User: The target is a DUF2185 domain-containing protein from Myxococcota.

Target sequence: METPMSDREFAAYVCDHVFEGSRPVLLVAHEDGAWQFLCGDSHGSDAIPRVVGMNHILDADPSLRDVLNLPNNWEAERSSVGLAWTRTRLDPTAQ

Starting minibinder sequence: SPGRFTLRDVRERIAALAEALPGEAALVDRFRSILDAVAREVREGNEERDGYTREEFERVNAAADELKAIRDELEAIKARQ

The predicted pose of the binder on its target:
């Protein structure tokens, strides 16, 4: 066994572009108890997220730690790596 | 900005395909069933099993590959209409 029995990793969703490393994470969503790290691309053809270990994502881009304080049903978006996050509530009762 | 790509967006997109392709209810139901199972499995693994092993990640991603195949088939059918 290559994975130690006690070494489990919290799962998160990524789009194919983030999974392959071809695009940076520009959109982070914390929704329905799940974390999603997405390239923010508006093209829908790559809609099926992959599931990866959250630590791998954070190790690849430590700046993502800045948005791990997102409450459930919030998302954060940035226009490029290195720029400020804009945080938006997803809850339908939010104003 | 044009549509974001979250799990909510994935669910909305399949719902739009279902409306556009009422004759393909079986494929749409299969897609939804697999997607719901993947989402449930990820939530349960994080909350109840302290995360995932490599084998569990591989199993879930194999299900994601099937979702992609179904979505691609539905899109191809729609394109012929």
């Amino acid at each position: 066994m290559e994975t130690p029995m006690s070494d489990r990793e919290f799962a998160a969703y990524v789009c194919d572009h983030v999974f392959e490393g071809s695009r940076p994470v520009l959109l982070v969503a914390h929704e329905d108890g799940a974390w999603q790290f997405l390239c923010g691309d508006s093209h829908g053809s790559d809609a099926i997220p992959r599931v990866v270990g959250m630590n791998h994502i954070l190790d690849a881009d430590p700046s993502l730690r800045d948005v791990l304080n997102l409450p459930n049903n919030w998302e954060a978006e940035r226009s490029s790596v290195g720029l400020a996050w804009t945080r938006t509530r997803l809850d339908p009762t939010a104003q | 900005s044009p549509g974001r790509f979250t799990l909510r967006d994935v669910r909305e997109r399949i719902a739009a395909l279902a409306e556009a392709l009422p004759g393909e209810a079986a494929l749409v139901d299969r897609f939804r069933s697999i997607l719901d199972a993947v989402a449930r499995e990820v939530r349960e693994g994080n909350e109840e099993r302290d995360g995932y092993t490599r084998e569990e990640f591989e199993r879930v991603n194999a299900a994601a590959d099937e979702l992609k195949a179904i979505r691609d088939e539905l899109e191809a059918i729609k394109a012929r209409q």

All structures and binding outcomes here are computed predictions rather than measurements.

What happens on mutating the binder's lysine 68 to glycine?

Model: This mutant is superior by the score and becomes the parent sequence. Lys68, in helix 3, forms a salt bridge with target Asp16 and rests against target Ile48, whereas glycine only grazes Ile48. Binder Arg4 also loses its contact with target Leu27. These are all losses, so the contacts do not explain the gain.

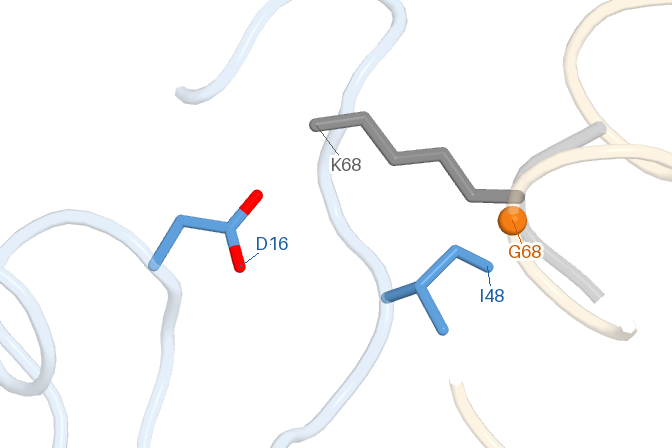
Lysine 68 to glycine, with the old side chain in gray, the new residue in orange, and target Asp16 and Ile48 in blue. Throughout, dashed lines are the polar contacts of just the one model drawn; a bond that most other predictions lack is treated as absent in the text.

User: What about arginine 4 to histidine together with glutamate 12 to aspartate?

Model: The pair is predicted to be harmful and is dropped. In the binder's opening loop, Arg4 makes a salt bridge with target Glu75. His4 hydrogen bonds to it instead and lies against target Leu27. Position 12, in helix 1, has no lasting target contact either way. Histidine is mostly uncharged, so weaker charge pairing may be the cost, though the mutations are not separated.

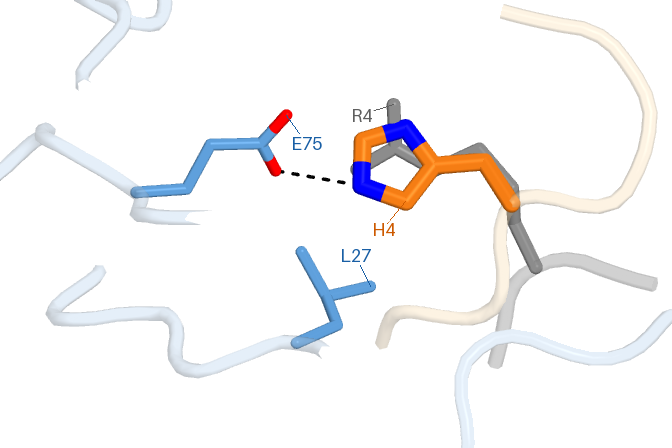
Arginine 4 to histidine, beside target Leu27 and Glu75.

User: How does phenylalanine 57 to glutamate fare?

Model: It is inferior by the score, so Phe57 stays. From helix 3, the ring covers target Glu9, Ala11, Val51, Val52 and Gly53, while glutamate reaches only the valines. Elsewhere, binder Arg4 gains contacts with target Leu27 and Glu77, and binder Arg8 stops packing against target Glu31. A carboxylate probably suits this largely nonpolar strand surface less well than a broad ring does.

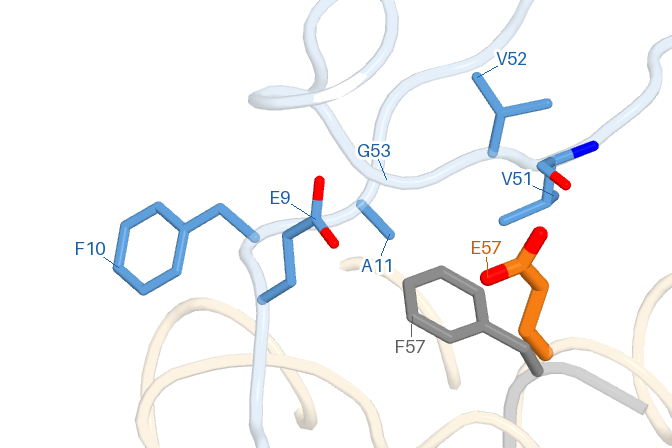
Phenylalanine 57 to glutamate, with target Glu9, Phe10, Ala11 and Val51 through Gly53.

User: And leucine 7 to aspartate with phenylalanine 57 to methionine?

Model: This combination is predicted to be harmful, and the parent sequence stands. Leu7, in helix 1, nestles against target Tyr13, Gln36 and Pro49, and its backbone hydrogen bonds to Gln36. Asp7 keeps none of this. Met57 retains target Ala11, Val52 and Gly53 but loses Glu9 and Val51. The binder also shifts, and its Arg4 replaces its Arg8 in the salt bridge with target Glu31. Lost nonpolar packing at either mutated site could be responsible.

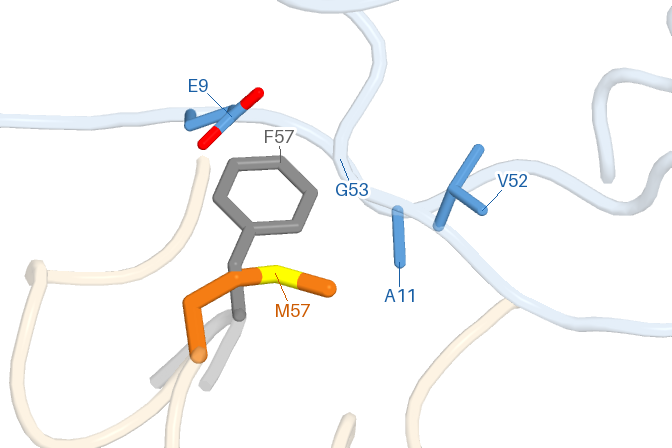
Phenylalanine 57 to methionine, with the old binder overlaid on the new pose, near target Glu9, Ala11, Val52 and Gly53.

User: What comes of phenylalanine 5 to isoleucine plus glutamate 12 to aspartate?

Model: By the score this mutant is inferior, and it is set aside. Phe5, in the opening loop, sits among target Cys15, His43, Ala47, Ile48 and Pro49. Isoleucine gives up His43 and Ile48, gaining Leu38 and a backbone hydrogen bond to Gln36. Among other rearrangements, binder Leu7 loses its own hold on target Gln36. Position 12 still makes no stable contact. The smaller, branched side chain may fit the ring's site poorly, but Asp12 could contribute too.

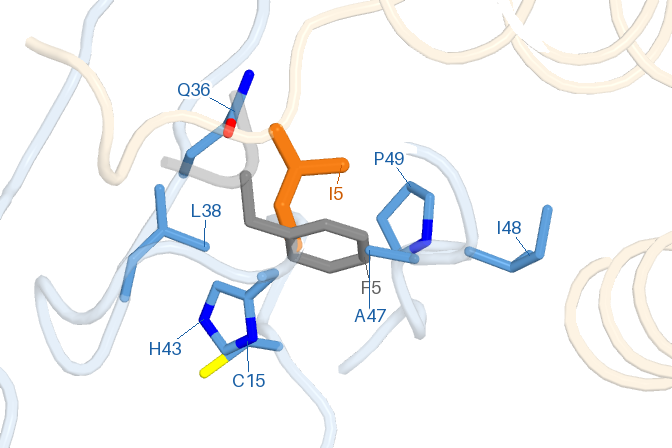
Phenylalanine 5 to isoleucine, among target Cys15, Gln36, Leu38, His43 and Ala47 through Pro49.

User: What about arginine 8 to serine and glutamate 12 to leucine in the binder?

Model: Together they are predicted to be harmful, so neither is kept. Binder Arg8, in helix 1, lies along target Glu31 and forms a salt bridge with it, while serine offers only a hydrogen bond. Leu12 finds no steady partner, and binder Leu7 stops packing against target Gln36. Losing the charge pair is a plausible cause, though not an isolated one.

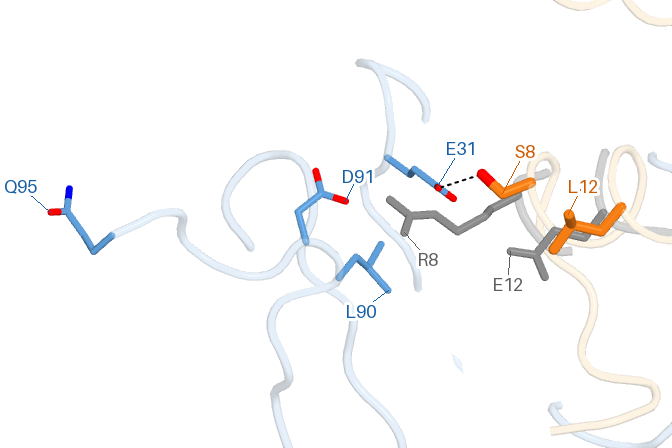
Arginine 8 to serine and glutamate 12 to leucine, with target Glu31, Leu90, Asp91 and Gln95.

User: How about glycine 51 to tyrosine with aspartate 65 to tyrosine?

Model: The mutant is inferior by the score and is not carried forward. Gly51, in the loop before helix 3, hydrogen bonds through its backbone to target Arg8, and tyrosine replaces that bond with packing. In helix 3, Asp65 has a salt bridge with target Arg50, whereas Tyr65 has no lasting contact. Binder Thr53 also loses target Arg8, and binder Phe5 loses target Ile48. Either missing polar interaction might matter, as might glycine's backbone freedom.

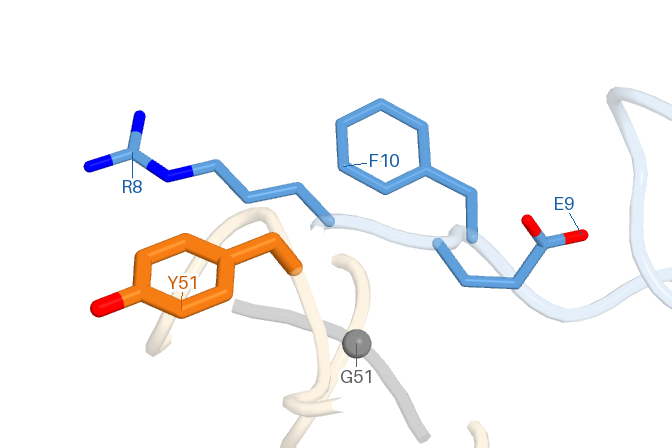
Glycine 51 to tyrosine, near target Arg8, Glu9 and Phe10.

User: What does valine 60 to isoleucine do?

Model: It is predicted to be harmful, so valine remains. Both side chains meet target Val51 from helix 3, and the only new contact is between binder Arg4 and target Leu27. The extra carbon may crowd the site, but the contacts show no clear cause.

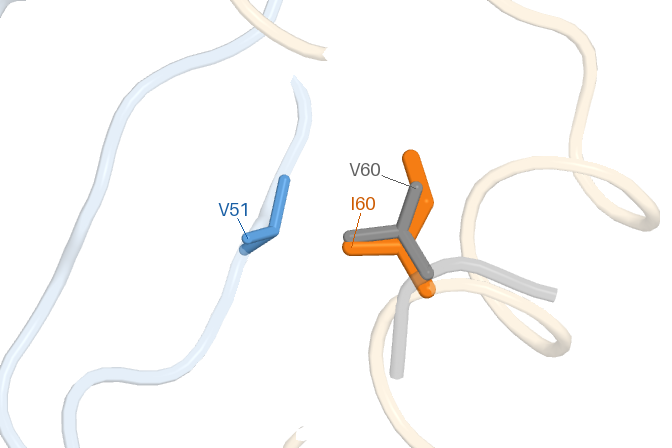
Valine 60 to isoleucine, beside target Val51.

User: And aspartate 50 to glycine combined with arginine 71 to methionine?

Model: The pair is predicted to be harmless but brings no clear gain, leaving the parent sequence unchanged. Loop position 50 only skims the target in either form. Arg71, in helix 3, touches target Ser45 and Ile48 and hydrogen bonds to the Ser45 backbone. Methionine keeps just Ile48, which suggests the hydrogen bond is dispensable.

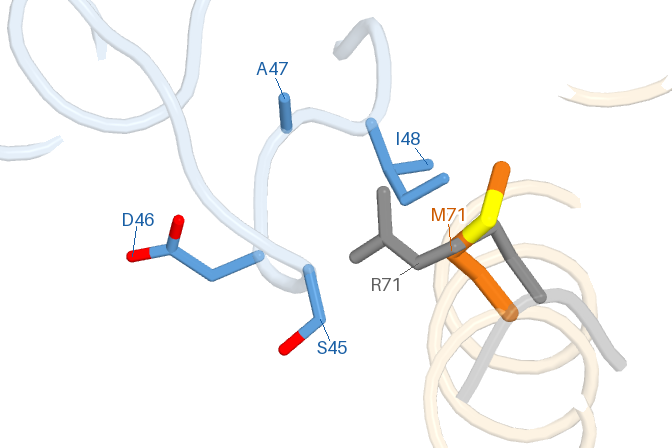
Arginine 71 to methionine, with target Ser45, Asp46, Ala47 and Ile48.

User: What about arginine 43 to asparagine with aspartate 65 to tryptophan?

Model: This mutant is far inferior by the score and is discarded. Position 43, in helix 2, only brushes target Asp32, and as asparagine Gly33 too. Trp65 lies against target Phe19 and Arg50 but cannot form aspartate's salt bridge with Arg50. The Tyr65 mutant also lacks that bridge, hinting that it matters, although each carries another mutation.

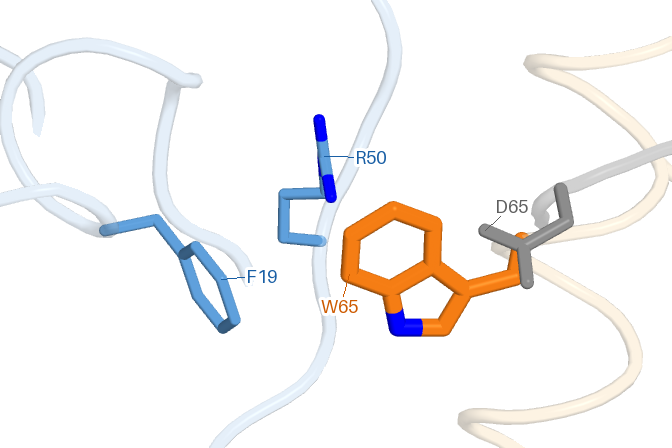
Aspartate 65 to tryptophan, beside target Phe19 and Arg50.

User: How does tyrosine 52 to leucine fare?

Model: It is far superior by the score, and this mutant becomes the parent sequence. At this loop position, both residues make a backbone-to-backbone hydrogen bond with target Glu9 and rest against target Ala11. The unchanged contacts leave the large gain unexplained. Perhaps the smaller aliphatic side chain fits more comfortably beside the paired backbones.

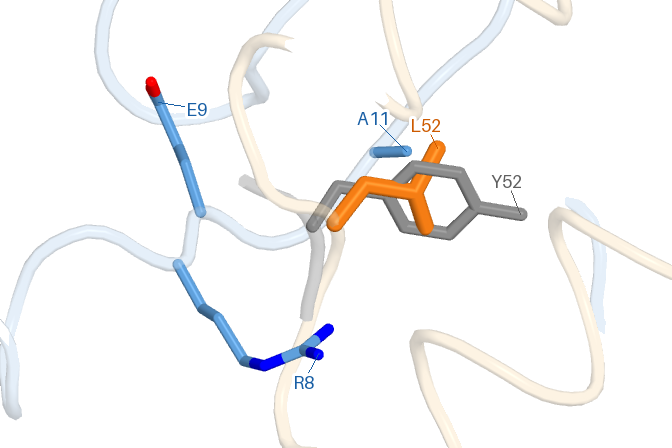
Tyrosine 52 to leucine, near target Arg8, Glu9 and Ala11.

User: What follows from alanine 64 to leucine plus arginine 71 to methionine?

Model: The pair is predicted to be helpful, and both mutations join the parent sequence. Ala64, in helix 3, hardly reaches target Ile48 and Pro49, while leucine presses against Ile48, Arg50 and Val51. In this parent, Arg71 hydrogen bonds to the backbone of target Asp46; methionine touches that residue without the bond. Binder Phe5 gains target Leu38, binder Leu7 loses target Pro49, and binder Asp72 comes near target Asp46. Leucine filling a nonpolar gap is a plausible reason, given the earlier neutral mutant containing Met71, but Leu64 is not tested alone.

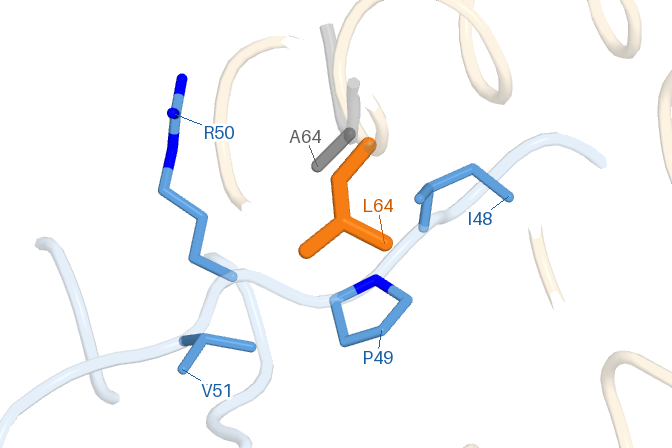
Alanine 64 to leucine, with target Ile48, Pro49, Arg50 and Val51.

User: What about the binder's glutamate 75 to asparagine?

Model: The score is about level, so the mutation is not adopted. This helix 3 position grazes target Ser45, and as asparagine also Asp46, while binder Arg4 regains target Leu27. The site seems too peripheral for the swap to matter.

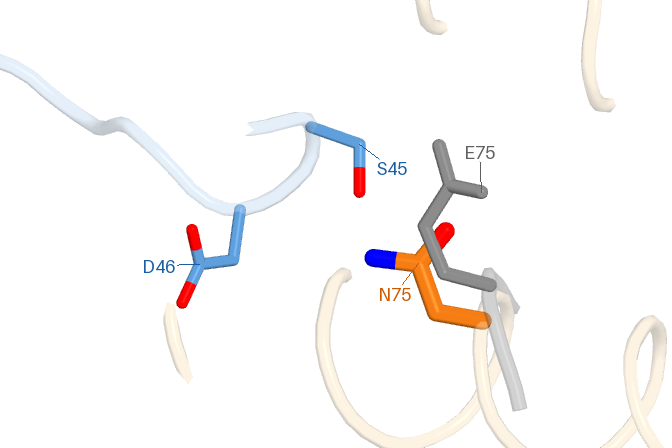
Glutamate 75 to asparagine, near target Ser45 and Asp46.

User: And aspartate 72 to glutamine?

Model: It is predicted to be harmless, with no real benefit, and Asp72 stays. In helix 3, aspartate sits close to the likewise negative target Asp46. Glutamine hydrogen bonds to that residue and packs against it, while binder Phe5 loses target Leu38. The local chemistry looks more favorable, but water may already screen the repulsion.

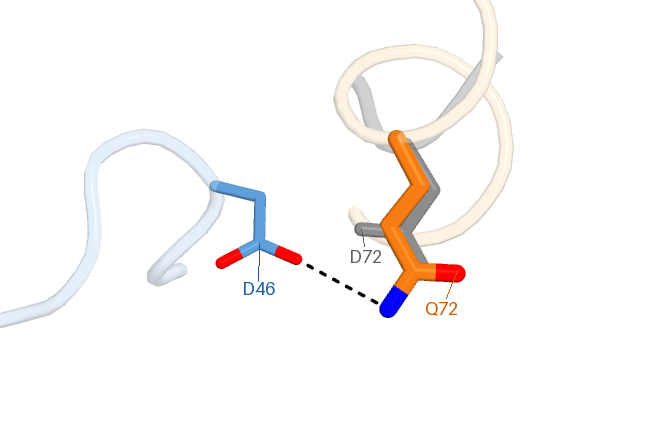
Aspartate 72 to glutamine, beside target Asp46.

User: What does aspartate 50 to glycine do by itself?

Model: It is neutral by the score, and the parent sequence stands. Either residue makes only glancing contact with target Arg8, Glu9 and Phe10, so this loop side chain appears to contribute little.

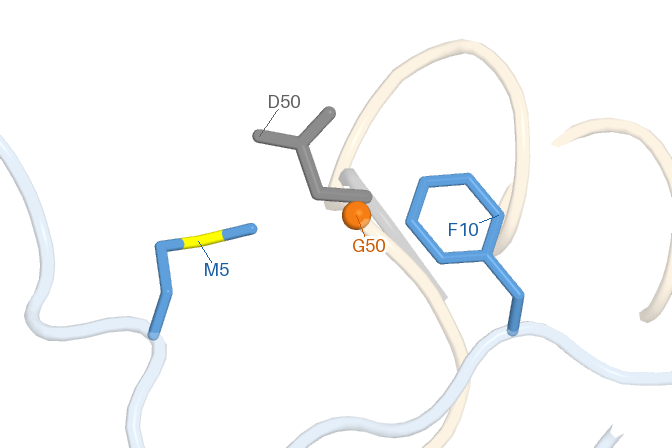
Aspartate 50 to glycine, with target Met5 and Phe10.

User: How about alanine 39 to methionine?

Model: The mutation is predicted to be harmless but no improvement, and it is left out. From helix 2, both residues just brush target Tyr13, so the added length apparently buys no useful packing.

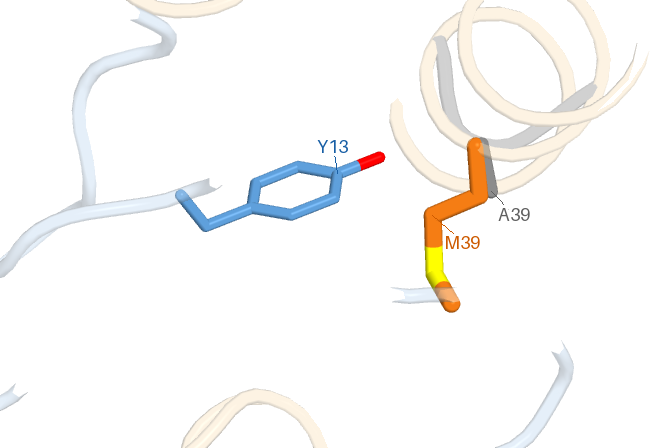
Alanine 39 to methionine, near target Tyr13.

User: Which design is best overall, and what does this target want from a binder?

Model: The best design carries lysine 68 to glycine, tyrosine 52 to leucine, alanine 64 to leucine and arginine 71 to methionine. It is far superior to the start by the score, and its interface is predicted with confidence.

Final sequence: SPGRFTLRDVRERIAALAEALPGEAALVDRFRSILDAVAREVREGNEERDGLTREEFERVNAALDELGAIMDELEAIKARQ

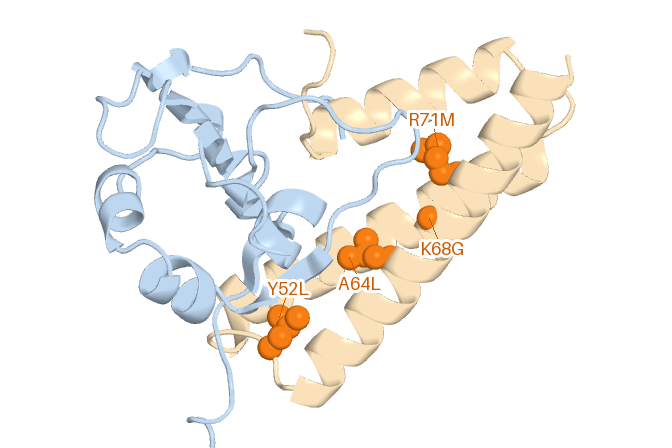
The final complex, with the target in pale blue, the binder in pale orange, and side chains that differ from the start as orange spheres.

The predictions favor nonpolar side chains over the target's Ala11, Ile48 and Val51. Single mutations give the firmest evidence: the binder does better with leucine than tyrosine at 52, phenylalanine than glutamate at 57, and valine than isoleucine at 60. Glycine also beats lysine at 68, for unclear reasons. Paired mutations suggest Leu64 on the same surface, Phe5 beside target Cys15 and His43, and Leu7 against target Tyr13 and Gln36.

Around this packing, the modelled interface has hydrogen bonds from binder Asn46, Leu52 and Asn61 to the target backbone. It also has salt bridges from binder Arg4, Arg8 and Asp65 to target Glu75, Glu31 and Arg50, respectively. The predictions favor keeping those charges, though that evidence comes from double mutants.

They disfavor acidic residues at the nonpolar anchors and, less certainly, aromatic rings in place of Asp65. The substitutions tried at binder positions 39, 50, 72 and 75 make little predicted difference.